A tyrosine on a helix, beside a proline, a leucine and a phenylalanine from neighbouring strands, marks this site on the amino-acid N-acetyltransferase of Acetobacteroides. The binder is a nanobody, numbered sequentially like the target. All structures and binding effects here come from computation, with nothing measured at the bench.

Target: MNISIDPVRPESIEEVKSLLAANNLPTADISDDAVLLFEARQSNEQVGTIGLEKYDGAGLIRSLAVKDGLKGLGIGEKLVNHLLDYCASEQVTELYLLTTTTEKYFEKFGFQQISRDMVSEEIRQTREFKDICPCSAVVMHKPL

Starting nanobody: EVQLVESGGGLVQAGGSLRLSCVASGITSISKNMAWYRQPPGNERDWVATIIGRSGYYADSVKGRFTVSRDNAKNTLYLQMNSLEPEDTATYYCWDQKNSIWGQGTLVTVSS

In silico complex, binder last:
Amino acid sequence: MNISIDPVRPESIEEVKSLLAANNLPTADISDDAVLLFEARQSNEQVGTIGLEKYDGAGLIRSLAVKDGLKGLGIGEKLVNHLLDYCASEQVTELYLLTTTTEKYFEKFGFQQISRDMVSEEIRQTREFKDICPCSAVVMHKPL
Amino acid sequence: EVQLVESGGGLVQAGGSLRLSCVASGITSISKNMAWYRQPPGNERDWVATIIGRSGYYADSVKGRFTVSRDNAKNTLYLQMNSLEPEDTATYYCWDQKNSIWGQGTLVTVSS
């Protein structure tokens, strides 16, 4: 499977919104400068996305989505690994994410569940943490 | 008002090099996500390179020959173009994601 992963381009923004909406993920703030988005493409078809909010050495993973019908083919893994490589090159020292259903998935990448009390203040103040994800979401953390 | 101004274009012999600059004004900081596009004569605008933070991403046609970089203190984006080919002839534009704006463009002509 020949997948390219690159930053989302201006001409791809509406396609990204459609994919996120189809996966019940927020679309209102994805053009904010704090939100860095990557897209996966196969034969010029967008097949997935992943995002990062970067804050002073810490990062918050968000907006991970794979096109329906293409799940289970390793696209999500390629997106996560690309983001981990990007974070290493950008001197990000820890990553967070919020999930309601996929904590076992992220454990294979070295994430561990932590209590919300252990989250850095900067991450606790993000819109994703405070406003967008439900309070029942599990916080996952990975030191880099 | 936010403005992007490209410079550094010109006439260069095939195999030569040019360095393009894109200076942003009217903002406190340039976007984390900035890009170079090019429009060959009579054609649509094509993606060339994107920088996110310090990490560069490139179209296949320019990989290994072009390097994108930034100087945040000067609000400037750069494109170093080496091993230029006639097919690189185009007007080169910078783009800033945060402000959704394009620069005016700078013409690069590569002679055979």

At the start, CDR2 covers target P7, L36, F38 and Y86 and hydrogen-bonds to H82, S89 and E90. CDR1 and CDR3 meet target D33, while the framework reaches R9, P10 and E11. Each trial mutates the parent sequence, the best design so far.

Problem. What follows from N33Q in CDR1 and Q97K in CDR3?

Solution. Predicted affinity increases greatly, and both mutations enter the parent sequence. The old residues only graze the target. Q33 now hydrogen-bonds to the backbone of target V8, while K97 lies against target S31 and bonds to the backbone of D32 and V35. Lysine's long reach and amine tip suit a loop's carbonyls, though the two mutations share the credit.

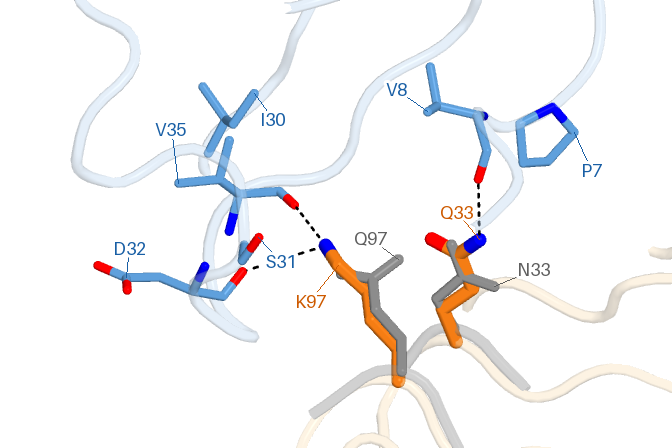
Q97K and N33Q near target V8, S31, D32 and V35, with old side chains gray, new ones orange and target residues blue. Here and below, any dashes link polar atoms that lie close in one sampled model; the text goes by what most predictions agree on, which may be fewer bonds.

Problem. How does I52V in CDR2 fare?

Solution. It increases predicted affinity and is kept. Valine gives up target F38 but retains P7, L36 and Y86, including the backbone hydrogen bond to Y86. The smaller side chain probably fits this hydrophobic patch more comfortably.

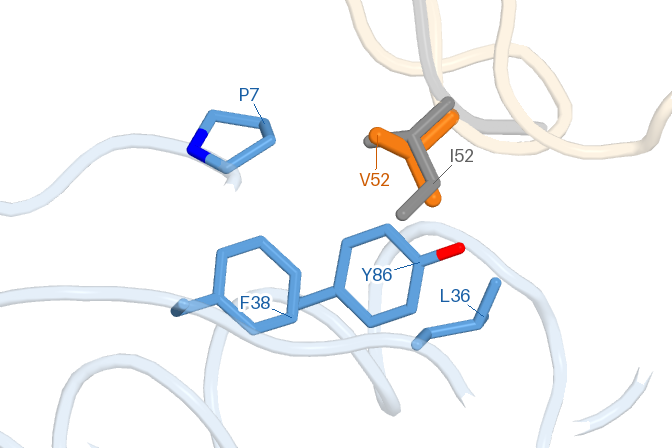
I52V beside target P7, L36, F38 and Y86.

Problem. What does S29G do in CDR1?

Solution. Predicted affinity is essentially unchanged, and serine stays. Neither residue makes a lasting contact with the target.

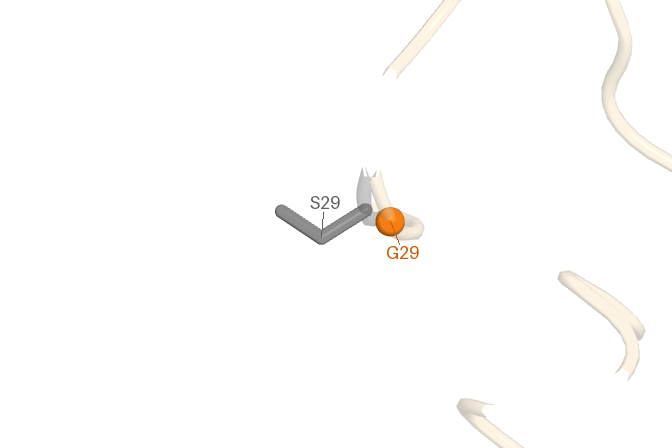
S29G, with no target residue close enough to draw.

Problem. What if V52I and K97Q restore two starting residues?

Solution. Predicted affinity decreases sharply. I52 regains target F38, but Q97 loses lysine's hold on the loop, and binder S31 and K32 let go of target D33. Isoleucine alone carried a more moderate cost, which suggests that K97 matters too.

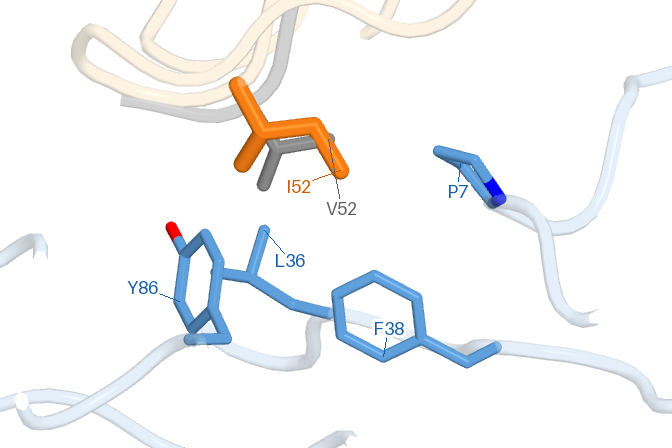
V52I among target P7, L36, F38 and Y86.

Problem. What is the effect of Q33M in CDR1?

Solution. Predicted affinity holds about level, so glutamine remains. Methionine trades the hydrogen bond to target V8 for nonpolar contact with P7 and L36. Either chemistry appears acceptable here.

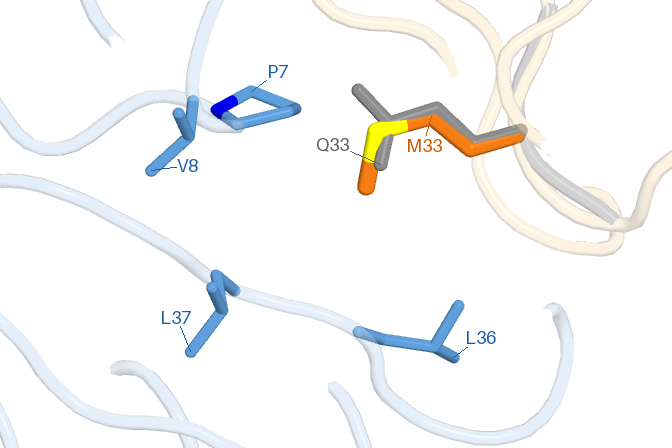
Q33M near target P7, V8, L36 and L37.

Problem. How do G53L in CDR2 and K97Y in CDR3 fare together?

Solution. The pair decreases predicted affinity. L53 reaches target L36, K54 and E90, where glycine offered little. Y97 abandons the loop around target D32 for V8 and P10, and binder Q33 loses its bond to V8. Losing lysine's backbone bonds may outweigh the added packing.

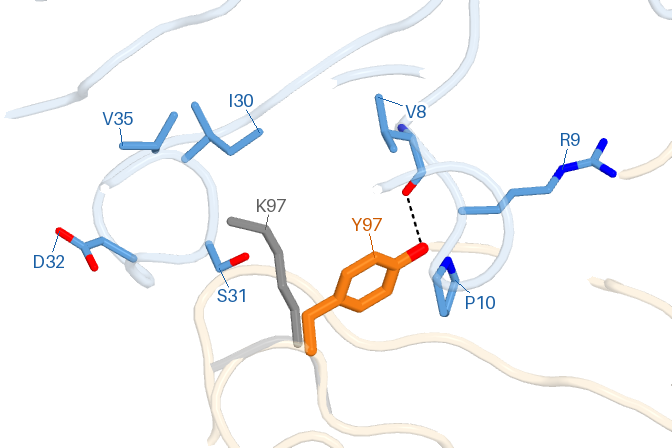
K97Y with target V8, P10, D32 and V35.

Problem. What happens when CDR2 takes G53L, R54Q, S55L and Y57E?

Solution. A large decrease in predicted affinity follows. L53 adds packing and Q54 keeps the backbone bond to target E90, but L55 lacks serine's side-chain bonds to S89 and E90. E57 still bonds to target H82, yet loses F38 and brings a negative charge near D6. Several of these changes could contribute.

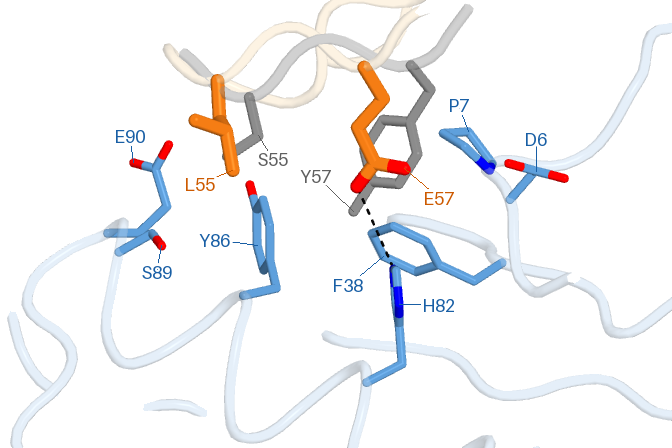
Y57E and S55L near target D6, F38, H82, S89 and E90.

Problem. What do V52I and Y57V do in CDR2?

Solution. Predicted affinity decreases steeply. The complex cannot be modelled reliably, so the new contacts are unknown. Valine lacks the ring and hydroxyl with which Y57 engages target D6, P7, F38 and H82, and I52 is already disfavored.

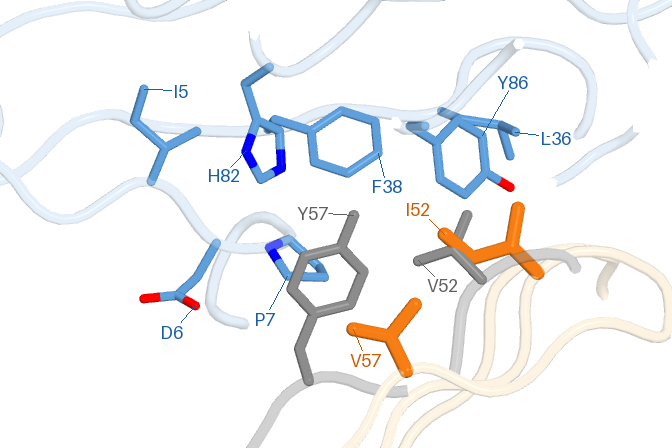
Y57V and V52I with target P7, L36, F38, H82 and Y86.

Problem. What about K32S in CDR1 with Y57K in CDR2?

Solution. These greatly decrease predicted affinity, again without a trustworthy binding arrangement. In the parent sequence, K32 touches target D33, L36 and K54, while Y57 covers P7 and F38. Either loss could be responsible.

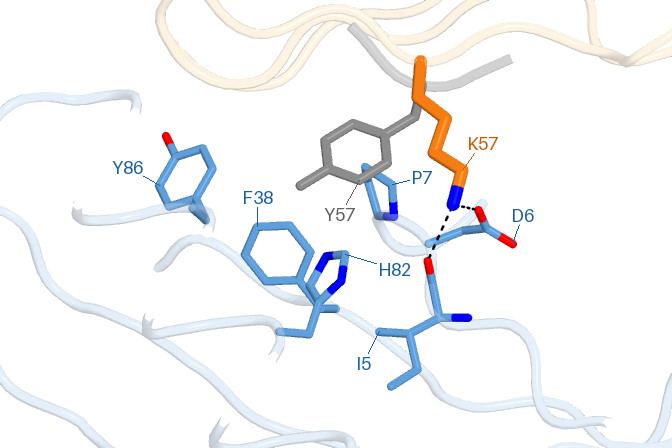
Y57K near target D6, P7, F38 and H82.

Problem. How does CDR2 respond to G53A and Y57S?

Solution. Predicted affinity decreases markedly. Alanine, like glycine, only brushes target Y86 and E90. S57 keeps target P7 but loses D6, F38 and H82, probably because its hydroxyl has too short a reach.

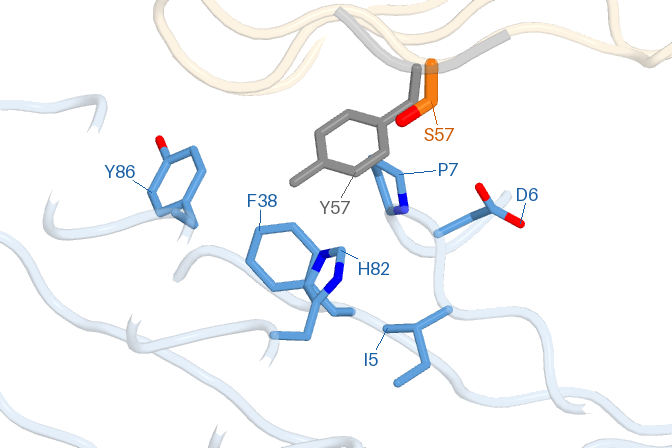
Y57S beside target D6, P7, F38 and H82.

Problem. What results from S31E in CDR1 with V52I, G53K and Y57F in CDR2?

Solution. The decrease in predicted affinity is large. The nanobody shifts, and both E31 and binder K32 lose their hydrogen bonds to target D33. I52 keeps the hydrophobic patch but not the bond to target Y86, and K53 meets E90. F57 retains target P7 and F38 but has no hydroxyl for H82. No single cause can be separated out.

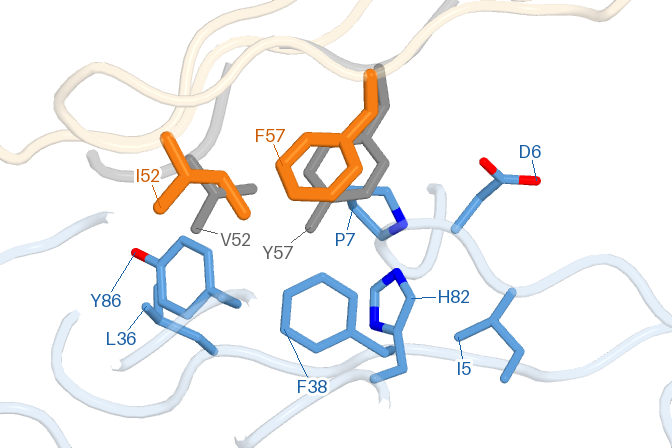
Y57F and V52I among target P7, L36, F38, H82 and Y86.

Problem. What does Y57T do alone?

Solution. It decreases predicted affinity sharply. Threonine only skims target P7 and loses D6, F38 and H82, while framework Y37 and W47 release target E11 and R9. This isolates position 57, where tyrosine appears to support contacts well beyond its own.

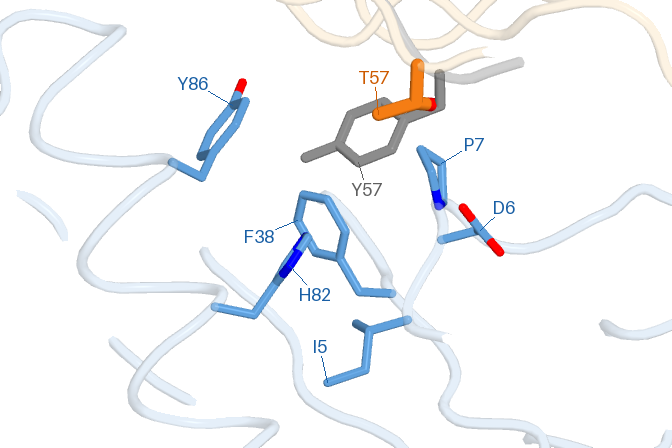
Y57T near target D6, P7, F38 and H82.

Problem. How does V52F fare in CDR2?

Solution. Predicted affinity decreases heavily. Phenylalanine touches target P7, L36, F38 and Y86, but the backbone bond to Y86 disappears and binder K32 leaves target L36. Valine, isoleucine and phenylalanine fare worse in order of size, suggesting limited room.

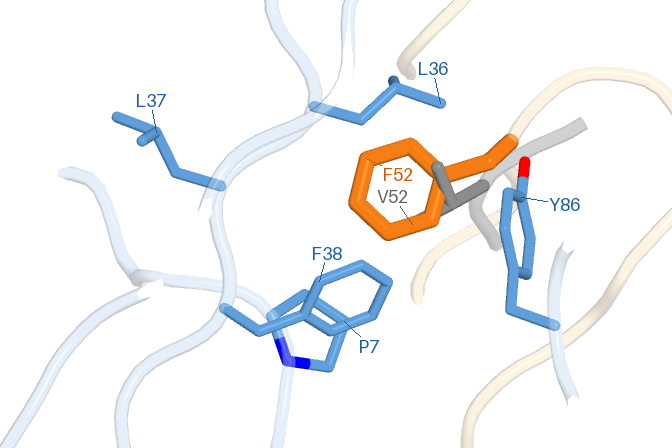
V52F among target P7, L36, F38 and Y86.

Problem. What follows from S31P in CDR1, G53V and S55T in CDR2, and K98S in CDR3?

Solution. Predicted affinity increases, and all four join the parent sequence. V53 rests against target L36 and E90, and T55 preserves serine's bonds to S89 and E90. P31 gives up a hydrogen bond to target D33, while S98 still touches that residue. Binder V52 now reaches target F38, Q33 switches its bond from target V8 to L37, and framework Y37 loses E11. Closer CDR2 packing may explain the gain, but no mutation is isolated.

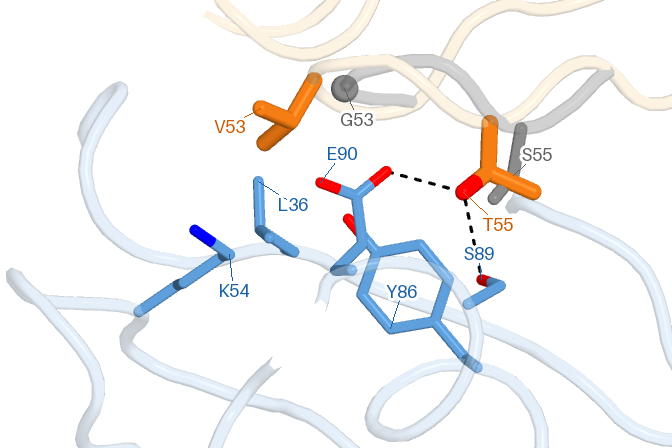
S55T and G53V with target L36, Y86, S89 and E90.

Problem. What do T50Y and Y57W in CDR2 do alongside K97R and S98N in CDR3?

Solution. Together they decrease predicted affinity greatly. R97 keeps most of lysine's loop bonds, N98 adds one to target D33, and Y50 still touches P7. However, W57 loses target H82, binder V52 loses P7, and binder K32 loses L36. The larger rings may crowd the patch.

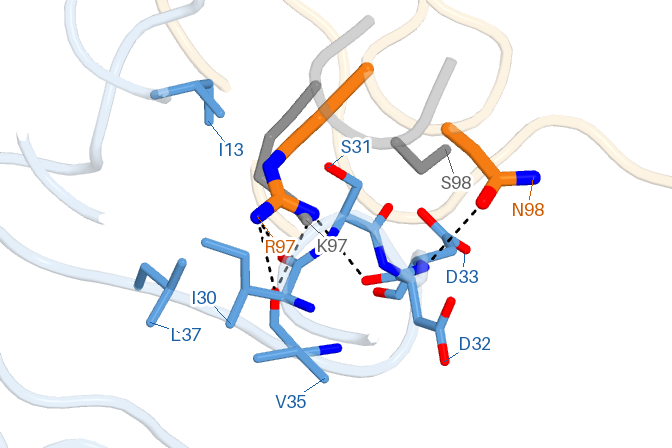
K97R and S98N beside target I30, D32, D33 and V35.

Problem. What is the effect of P31L in CDR1?

Solution. Predicted affinity decreases steeply. Proline only grazes target D33 and leucine makes no lasting contact, but neighbouring binder K32 loses D33 and L36, despite gains by the framework. Serine or proline here may allow a loop shape that larger residues disturb.

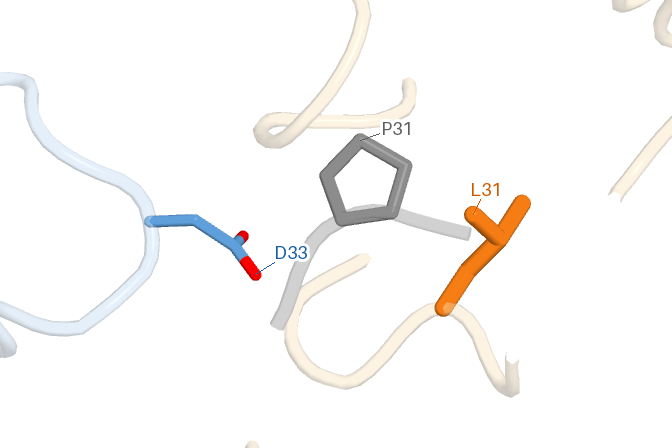
P31L near target D33.

Problem. How does R54S fare in CDR2?

Solution. Predicted affinity hardly moves, and arginine stays. Serine gives up a salt bridge to target E90 but still hydrogen-bonds to it, and removes a positive charge near target K54. These effects may cancel.

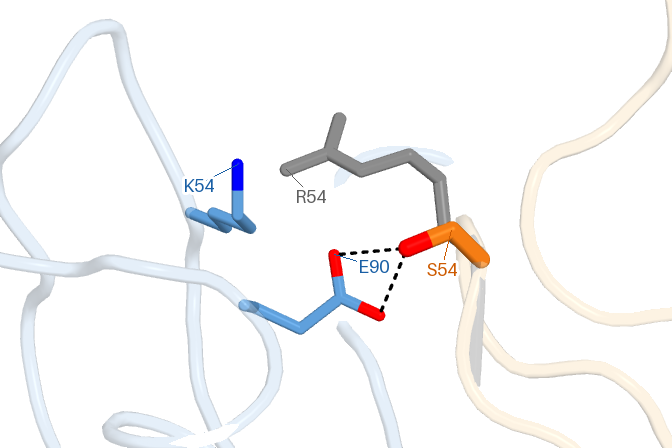
R54S with target K54 and E90.

The best design carries S31P, N33Q, I52V, G53V, S55T, Q97K and K98S. Its interface is modelled with confidence, and its predicted affinity is far above that of the start.

Final nanobody: EVQLVESGGGLVQAGGSLRLSCVASGITSIPKQMAWYRQPPGNERDWVATIVVRTGYYADSVKGRFTVSRDNAKNTLYLQMNSLEPEDTATYYCWDKSNSIWGQGTLVTVSS

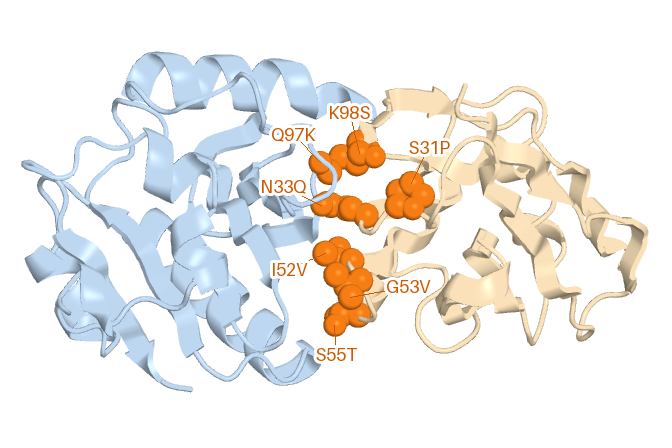
The final complex, with the target pale blue, the binder pale orange and side chains that differ from the start as orange spheres.

The predictions favor a binder that fits closely over target P7, L36, F38 and Y86. Tyrosine at binder position 57 supplies both a ring for this patch and a hydroxyl for target H82, and position 52 prefers a compact valine. With less certainty, the predictions favor valine at 53, serine or threonine at 55 for target S89 and E90, and lysine at 97 for the backbone of the target loop from I30 to V35. Binder K32 should stay against target D33 and L36, with serine or proline before it. Binder positions 29, 33 and 54 tolerate the alternatives tried. The changes to avoid are replacing Y57, enlarging position 52 and putting a large side chain at 31.